Nanobody variants against a DUF5615 domain-containing protein

Target, a DUF5615 domain-containing protein from the Terrabacteria group: MAIALYMDENVPRQILLGLRLRGVDVLSVQEEQRSGDPDPQVLARANKLQRVLFTRDDDFLAIANQLLQEETNFIGIIYAAQQMASIGVCVRDLELIAKVSDLEDFANHIQYLPL

Starting nanobody, numbered sequentially along the chain: EVQLVESGGGVVQPGGSLRLSCAASGFTDDDGYMSWVRQAPGKGPEWVSAIVLRNDNTYYADSVKGRFTISRDNSKNTLYLQMNSLRPEDTALYYCAKQRVNEDKVLETISSQGTLVTVSS

Computed backbone of the complex, before any changes:
């Protein structure tokens, strides 16, 4: 039932901490000491951990679209452009997604925030 | 002032149905989502269902998929939960909730007081 999240290094720590306080299982690139990993490696790590990637970096959209064209599976991405979703909106919407979604809903999918 | 007031709880036999209502007052914004949450005796809260206000997309916990339906009436600012094929494990206090982010980045949870649903033979 509930899904776990993986966060790239550009996600404000306030989002990670806010979600953790609300009972969402989150892990970041920084907490794994993988800061500086190239974006494809970050997504590959999320796939390995079976955590849906949350990012505010639109480079991941290009990577995901390439994987879709190649018919290569990925775990899923939740994307929020900084100008479209504040820290509070991200915490609000990510908490819902994480608690009510199934992992298969996100396979090969890009979910945009705000919801 | 923002308030959520729920109704419709009661005692029902297994296999029965109930419809819960949640009337909202004091706000009409279209951002975020509203949800139904339940808390069984001695357990923590469990999210049951949610509806995104901008587009009416709905979400359900696996334990209720196919049996429960969330909906709303925009003209009456009212949220509903239709509960069918009820089972004893659905027994809980049910309440509705909305989370909002104010201008100062504070995430607020607004909840109703709750209505008891008892499914018992």
């Amino acid at each position: 039932m509930a899904i776990a999240l993986y966060m790239d290094e550009n996600v404000p720590r306030q989002i990670l901490l806010g979600l953790r306080l609300r009972g969402v299982d989150v892990l970041s690139v920084q907490e794994e000491q993988r800061s500086g990993d190239p974006d494809p490696q970050v997504l590959a790590r999320a796939n390995k951990l079976q955590r849906v990637l949350f990012t505010r970096d639109d480079d991941f959209l290009a990577i995901a679209n390439q994987l879709l064209q190649e018919e290569t599976n990925f775990i899923g991405i939740i994307y929020a452009a900084q100008q479209m979703a504040s820290i509070g909106v991200c915490v609000r919407d990510l908490e819902l997604i994480a608690k009510v979604s199934d992992l298969e809903d996100f396979a090969n999918h890009i979910q945009y925030l705000p919801l | 002032e923002v308030q959520l007031v729920e109704s419709g709880g009661g005692v029902v036999q297994p296999g029965g149905s109930l419809r819960l209502s949640c009337a909202a007052s004091g706000f009409t914004d279209d951002d975020g989502y509203m949800s139904w949450v339940r808390q069984a005796p001695g357990k923590g809260p469990e999210w049951v269902s949610a509806i995104v206000l901008r587009n009416d997309n709905t979400y359900y916990a696996d334990s209720v998929k196919g049996r429960f339906t969330i909906s709303r009436d925009n003209s009456k600012n009212t949220l509903y939960l239709q509960m069918n094929s009820l089972r004893p494990e659905d027994t809980a206090l049910y309440y509705c909730a909305k989370q909002r982010v104010n201008e100062d980045k504070v995430l607020e949870t607004i909840s109703s007081q709750g209505t008891l649903v008892t499914v018992s033979s």

All structures and effects on binding were predicted by computation, and none was checked in an experiment.

1. Y59F + L107E ranked far lower than the starting design, the first baseline. The binder's Tyr59, just past CDR2, had rested against the target's Leu96 and Val100, while Leu107 in CDR3 lay on the target's Arg22, Val91 and Arg92. The variant had no reliable binding pose. Placing a carboxylate against nonpolar Val91 may have been costly despite the nearby arginines, but its effect could not be separated from the loss of the tyrosine hydroxyl.

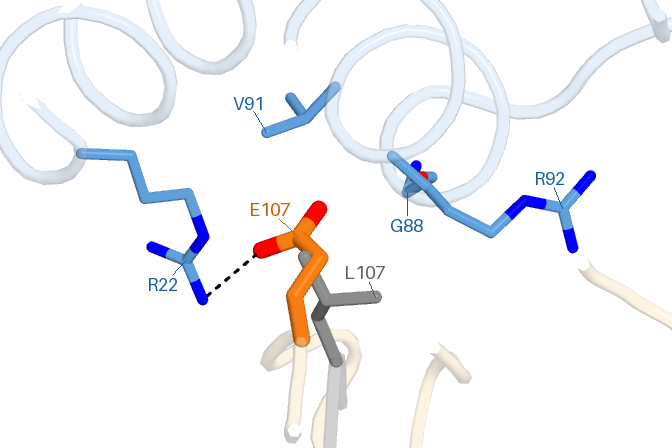
L107E with target Arg22, Gly88, Val91 and Arg92, showing the old side chain in gray, the new one in orange and the target residues in blue. Throughout, dashed lines are the polar contacts of just the one model drawn; some don't hold up in repeat predictions, and the text doesn't count them.

2. Y33R + Q99D also ranked far below the baseline. The binder's Tyr33, in CDR1, had hydrogen-bonded to the backbone of target Arg92 and leaned on Arg92 and Leu96, and Gln99 in CDR3 had hydrogen-bonded to target Glu95. The mutant could not be placed with confidence. Repulsion was a plausible contributor, since the mutations would put arginine beside arginine and aspartate beside glutamate.

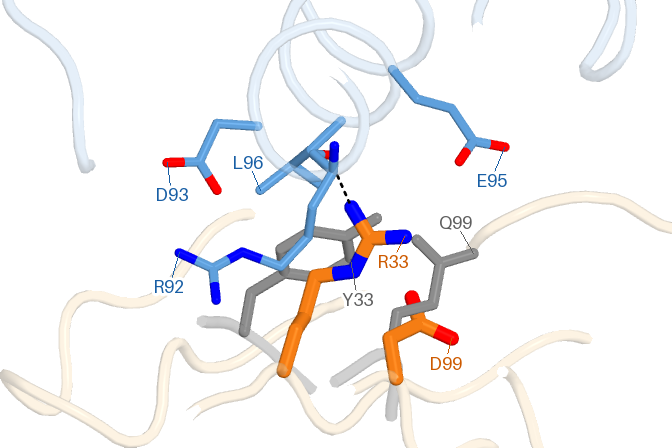
Y33R + Q99D with target Arg92, Asp93, Glu95 and Leu96.

3. With Y33L + Q99D, the design ranked lower, and its pose was uncertain. Leucine could not supply the tyrosine's hydrogen bond to target Arg92, and aspartate again brought a negative charge toward target Glu95. The drop was milder than in round 2, perhaps because a branched nonpolar side chain was less disruptive than arginine next to target Leu96.

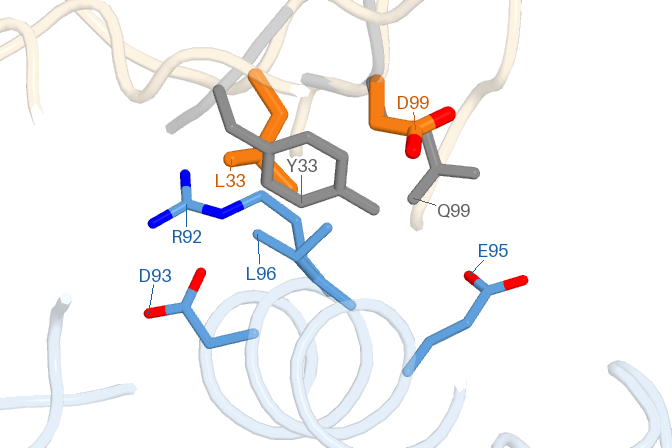
Y33L + Q99D beside target Arg92, Asp93, Glu95 and Leu96.

4. Y33M + Q99D ranked much lower and gave no dependable pose. Methionine is nonpolar like leucine but more flexible, and it has neither a flat ring nor a hydroxyl to offer target Arg92. Hydrophobicity at binder position 33 thus seemed insufficient, at least alongside Q99D.

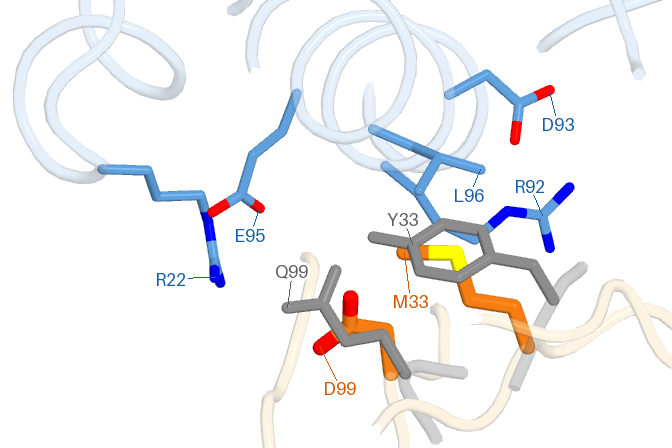
Y33M + Q99D with target Arg22, Arg92, Asp93, Glu95 and Leu96.

5. The single mutation R54W sent the design far down the ranking. Arg54, in the binder's CDR2, had donated hydrogen bonds to the backbone of Pro114 and Leu115, the last two residues of the target. Tryptophan is rigid, uncharged and has only one side-chain donor, so it probably could not reach those oxygens in the same way, though the model was too uncertain to show its contacts.

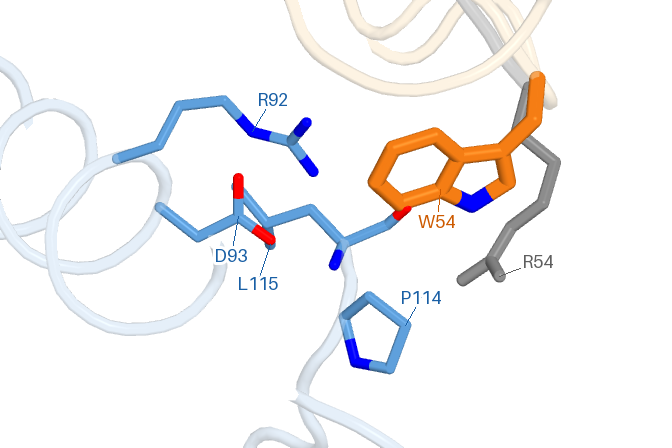
R54W laid onto the earlier design's pose, with target Arg92, Asp93, Pro114 and Leu115.

6. Y33V + V101Y ranked far lower, with no well-defined complex. Valine at binder position 33 was likely too short to cover target Arg92 and Leu96. Meanwhile a large ring replaced the binder's Val101, a CDR3 residue that had fitted against Gly88 and Val89 on a target helix. Either a gap at the first site or crowding at the second could have been responsible.

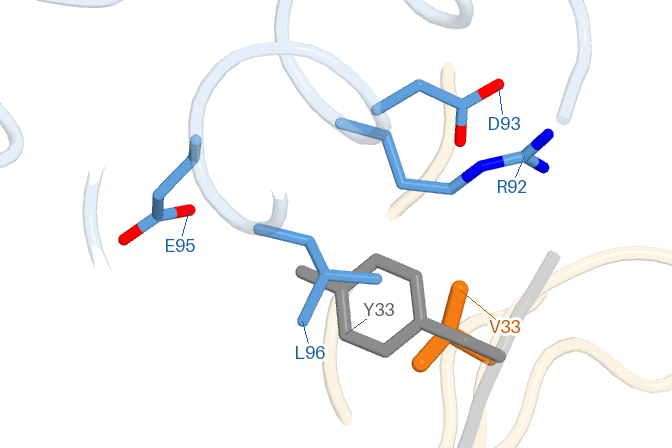
Y33V laid onto the earlier design's pose, with target Arg92, Asp93, Glu95 and Leu96.

7. Y33E alone ranked far below the baseline and left the pose unresolved. A change at binder position 33 was therefore enough for a large predicted loss. Glutamate might have been expected to pair with target Arg92, but the tyrosine had used that residue's backbone and its surface. A carboxylate could not donate the same hydrogen bond and presumably made a poor neighbor for target Leu96.

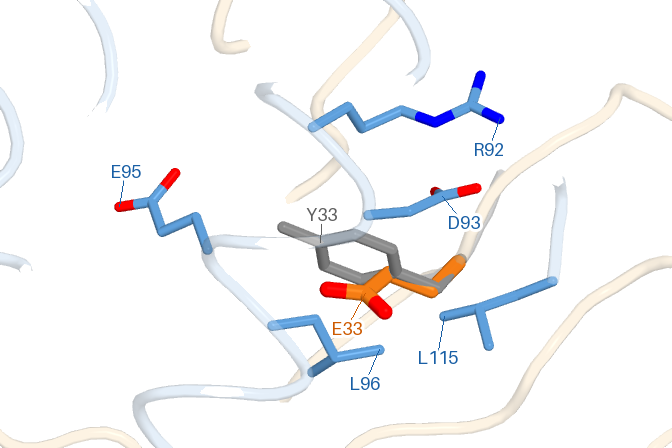
Y33E on the earlier design's pose, with target Arg92, Asp93, Glu95, Leu96 and Leu115.

8. R54Y ranked much lower, and no trustworthy pose emerged. Like tryptophan, tyrosine offered a ring and one donor where the binder's arginine had bonded to the backbone of target Pro114 and Leu115. The two results suggested that the target's C-terminal end favored a long, positively charged donor over aromatic bulk.

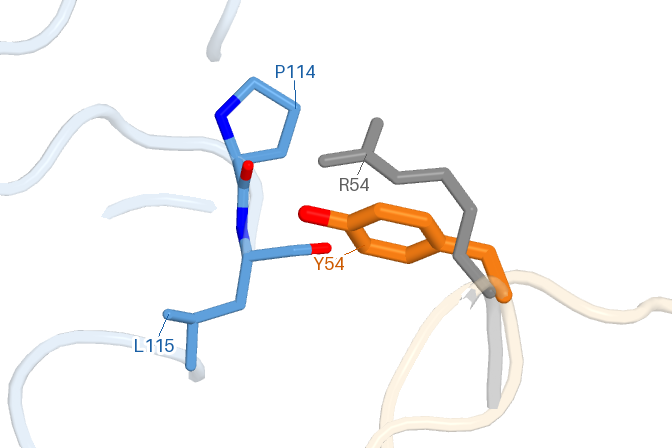
R54Y on the earlier design's pose, with target Pro114 and Leu115.

9. V52I + V101I ranked higher and became the baseline. Each isoleucine kept the partners of the valine it replaced: Ile52 in the binder's CDR2 met target Leu115, and Ile101 in CDR3 met target Gly88 and Val89. The binder's Ala50 lost its contact with target Leu96. One extra carbon at each site may have filled space more snugly while preserving the branched shape, although neither mutation was tested alone.

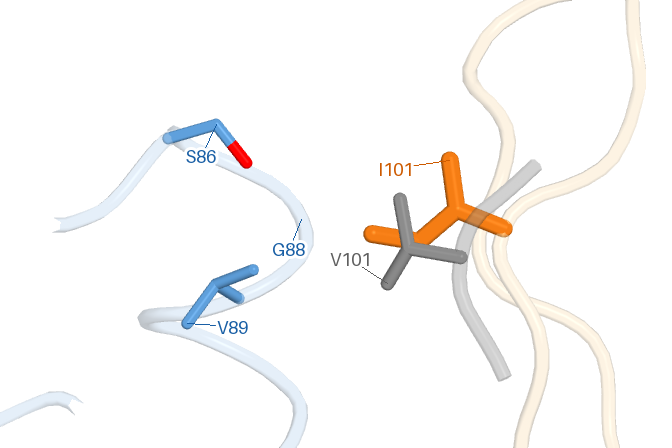
V101I with target Ser86, Gly88 and Val89.

10. G32D lifted the design higher in the ranking and was carried forward. The glycine, in the binder's CDR1, had only grazed target Arg92, and the aspartate made no consistent contact at all. Its neighbors did change: Asp31 gained a backbone hydrogen bond with target Arg92, and Tyr33 now both touched and hydrogen-bonded to target Asp93. Elsewhere, binder Arg54 lost its bond to target Pro114, and binder Asp62 parted from target Met1. Replacing a flexible glycine may have helped indirectly, by settling the loop in a better shape.

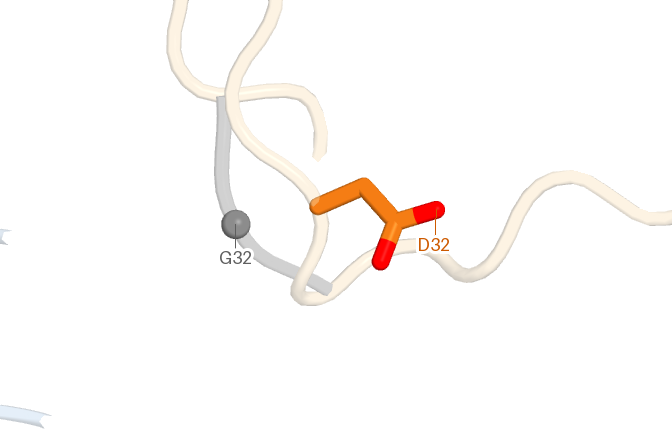
G32D, with the old binder laid onto the new pose and no target residue near enough to draw.

11. Against the new baseline, Y33A + Q99D ranked far lower. The binder's Tyr33 had by then been hydrogen-bonding to target Arg92 and Asp93 and lying against both of them and Leu96, roles that a methyl group could hardly fill. The bond from binder Gln99 to target Glu95 was also at stake, and the variant had no clear pose.

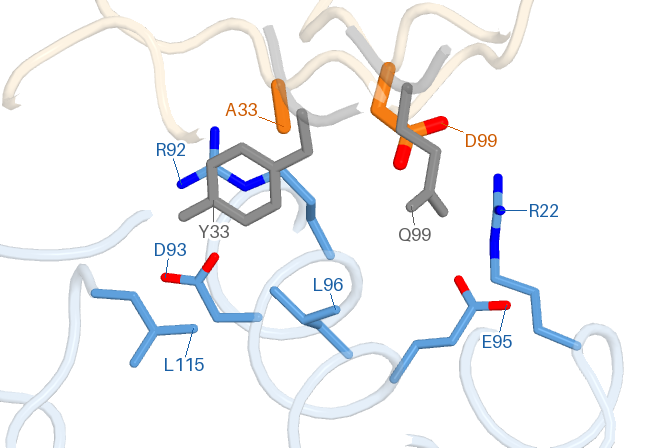
Y33A + Q99D with target Arg22, Arg92, Asp93, Glu95, Leu96 and Leu115.

12. V106L ranked higher and joined the baseline. Val106, in the binder's CDR3, had made no lasting contact, and the leucine only brushed target Gly88. Binder Ile101 gained a contact with target Arg92, while binder Gln99 lost its hydrogen bond to target Glu95, which thus appeared dispensable. The leucine's own contact explained little, and a small rearrangement of CDR3 seemed the likelier cause.

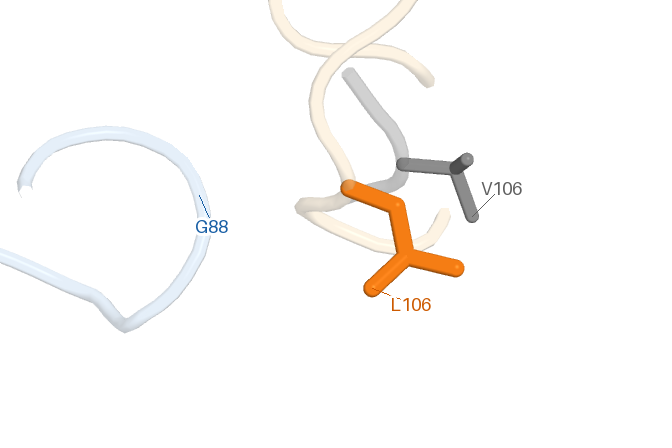
V106L next to target Gly88.

13. L107F ranked much lower than the baseline. Phenylalanine still lay against target Arg22, Val91 and Arg92, but the backbone hydrogen bond that the leucine had been making with Arg22 was gone. The binder's Tyr33 also lost its hydrogen bonds to target Arg92 and Asp93, along with its packing against Asp93. This ring may have shifted the interface without adding any interaction to compensate.

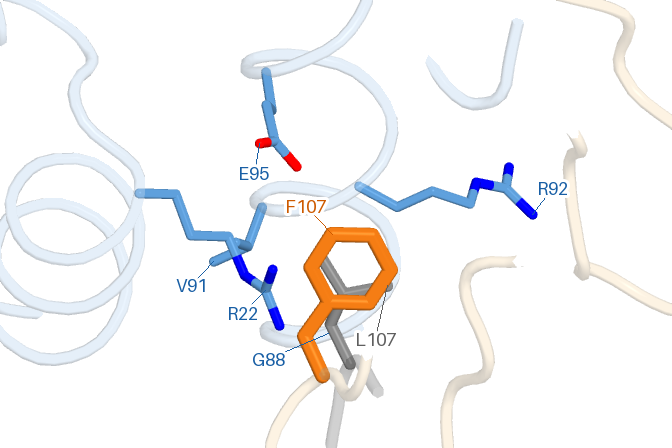
L107F with target Arg22, Gly88, Val91, Arg92 and Glu95.

14. Y33A on its own ranked far lower and yielded no convincing pose. Unlike round 11, this variant kept the binder's Gln99, so trimming the tyrosine was sufficient for the drop. Alanine probably left a hollow over target Arg92, Asp93 and Leu96, besides removing the hydrogen-bonding hydroxyl.

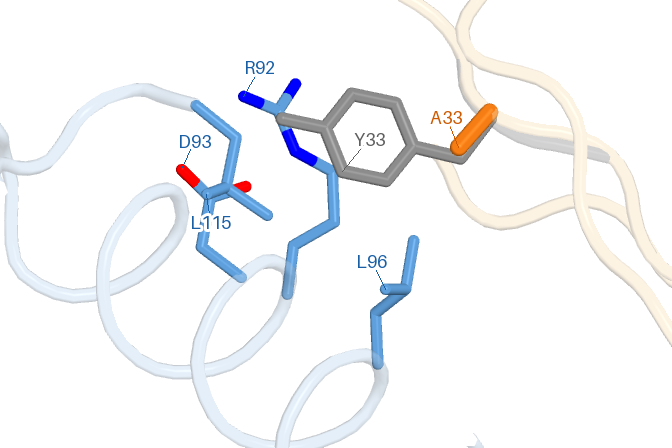
Y33A on the earlier design's pose, with target Arg92, Asp93, Leu96 and Leu115.

15. Y33E, repeated on the current baseline, again ranked far lower, with the binder's placement in doubt. The mutations gathered since round 7 had not made the tyrosine replaceable. Beyond the missing ring, a negative charge near target Asp93 may have outweighed any attraction to Arg92.

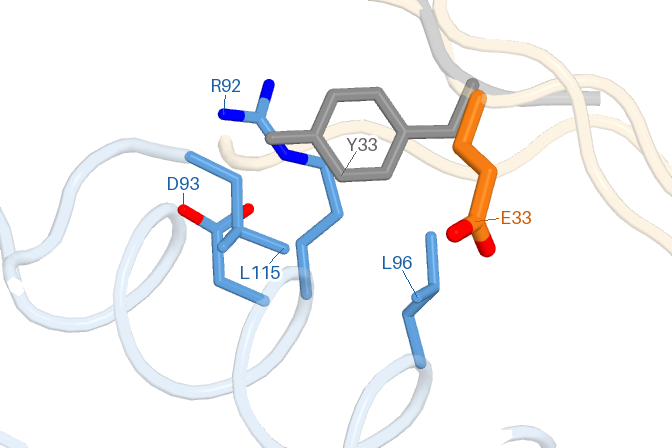
Y33E on the earlier design's pose, with target Arg92, Asp93, Leu96 and Leu115.

16. K105S ranked about level with the baseline and was not kept. Lys105, in the binder's CDR3, had made only glancing contact with target Ser86 and Gly88, and serine skimmed Gly88 alone. Neither length nor charge seemed to matter much at this edge of the interface.

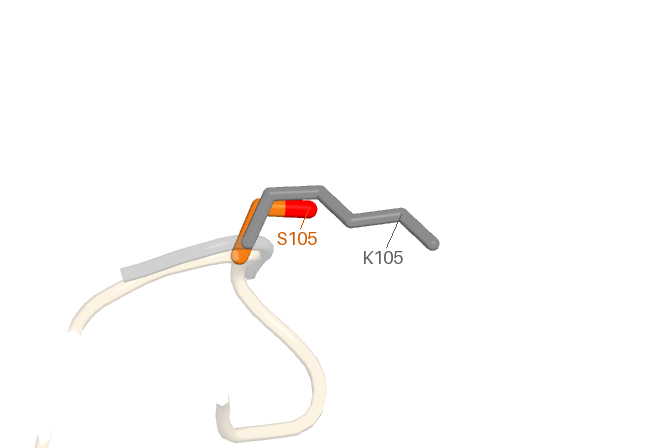
K105S, with no target residue near enough to draw.

17. D31P + Y33R fell far lower in the ranking, and its pose could not be established. The binder's Asp31 had formed a backbone hydrogen bond with target Arg92, which proline might have upset by constraining CDR1. Arginine at binder position 33 could in principle have paired with target Asp93, but it removed the ring and brought a like charge toward Arg92. The share due to each mutation remained unknown.

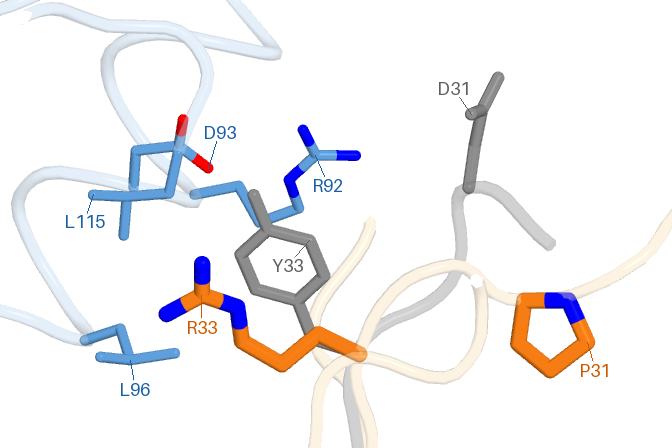
D31P + Y33R on the earlier design's pose, with target Arg92, Asp93, Leu96 and Leu115.

18. L107Y + E108Q ranked higher, and both mutations were kept. The binder's Tyr107 retained the leucine's backbone hydrogen bond with target Arg22 and its contacts with Arg22, Val91 and Arg92. It also reached target Gly88 and Glu95, hydrogen-bonding to the latter. Binder Glu108 had had no stable partner, and Gln108 only just met target Arg22. The contrast with phenylalanine suggested that the hydroxyl anchored the ring in a useful position, but E108Q could also have contributed, for example by removing a negative charge.

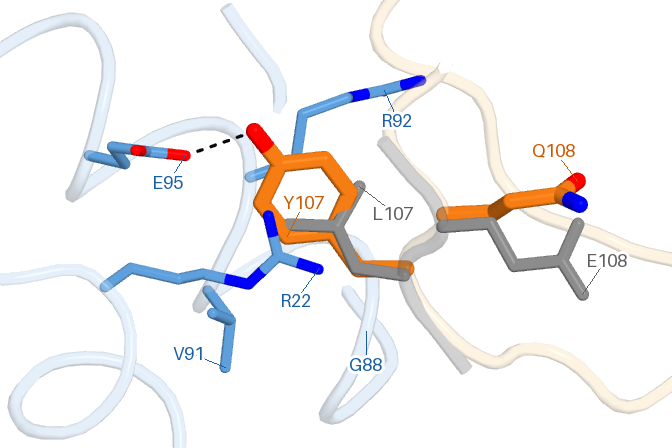
L107Y + E108Q with target Arg22, Gly88, Val91, Arg92 and Glu95.

The best design overall came from round 18 and carried G32D + V52I + V101I + V106L + L107Y + E108Q. It ranked far higher than the start, and its interface was predicted with confidence.

Final nanobody: EVQLVESGGGVVQPGGSLRLSCAASGFTDDDDYMSWVRQAPGKGPEWVSAIILRNDNTYYADSVKGRFTISRDNSKNTLYLQMNSLRPEDTALYYCAKQRINEDKLYQTISSQGTLVTVSS

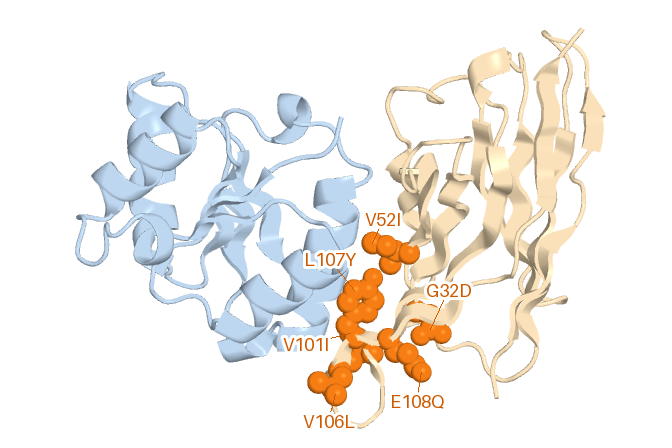
The whole final complex, with the target in pale blue, the binder in pale orange and the side chains that differ from the start as orange spheres.

The predictions favored a binder that covered the target helix from Gly88 to Lys99 with nonpolar surface and well-placed hydrogen bonds. The clearest preference was for tyrosine at binder position 33, against target Arg92, Asp93 and Leu96. At binder position 107, leucine served, and tyrosine bonded to target Glu95 ranked higher when paired with Gln108. Arginine was preferred at binder position 54, facing the target's C-terminal backbone. Isoleucines at binder positions 52 and 101 were favored together, while Asp32 and Leu106 seemed to help through loop shape, and position 105 tolerated serine.

In the final model, the binder's Trp47 and Tyr59 also covered target Leu96 and Val100, binder Lys65 formed a salt bridge with target Asp102, and binder Thr109 hydrogen-bonded to target Arg22, though no round isolated these contributions. On the binder, the predictions argued against every replacement tried for Tyr33, against aromatic rings at position 54 and against phenylalanine at position 107. D31P, Y59F, Q99D, V101Y and L107E appeared only in lower-ranking pairs, which made them grounds for caution without showing that each was harmful alone.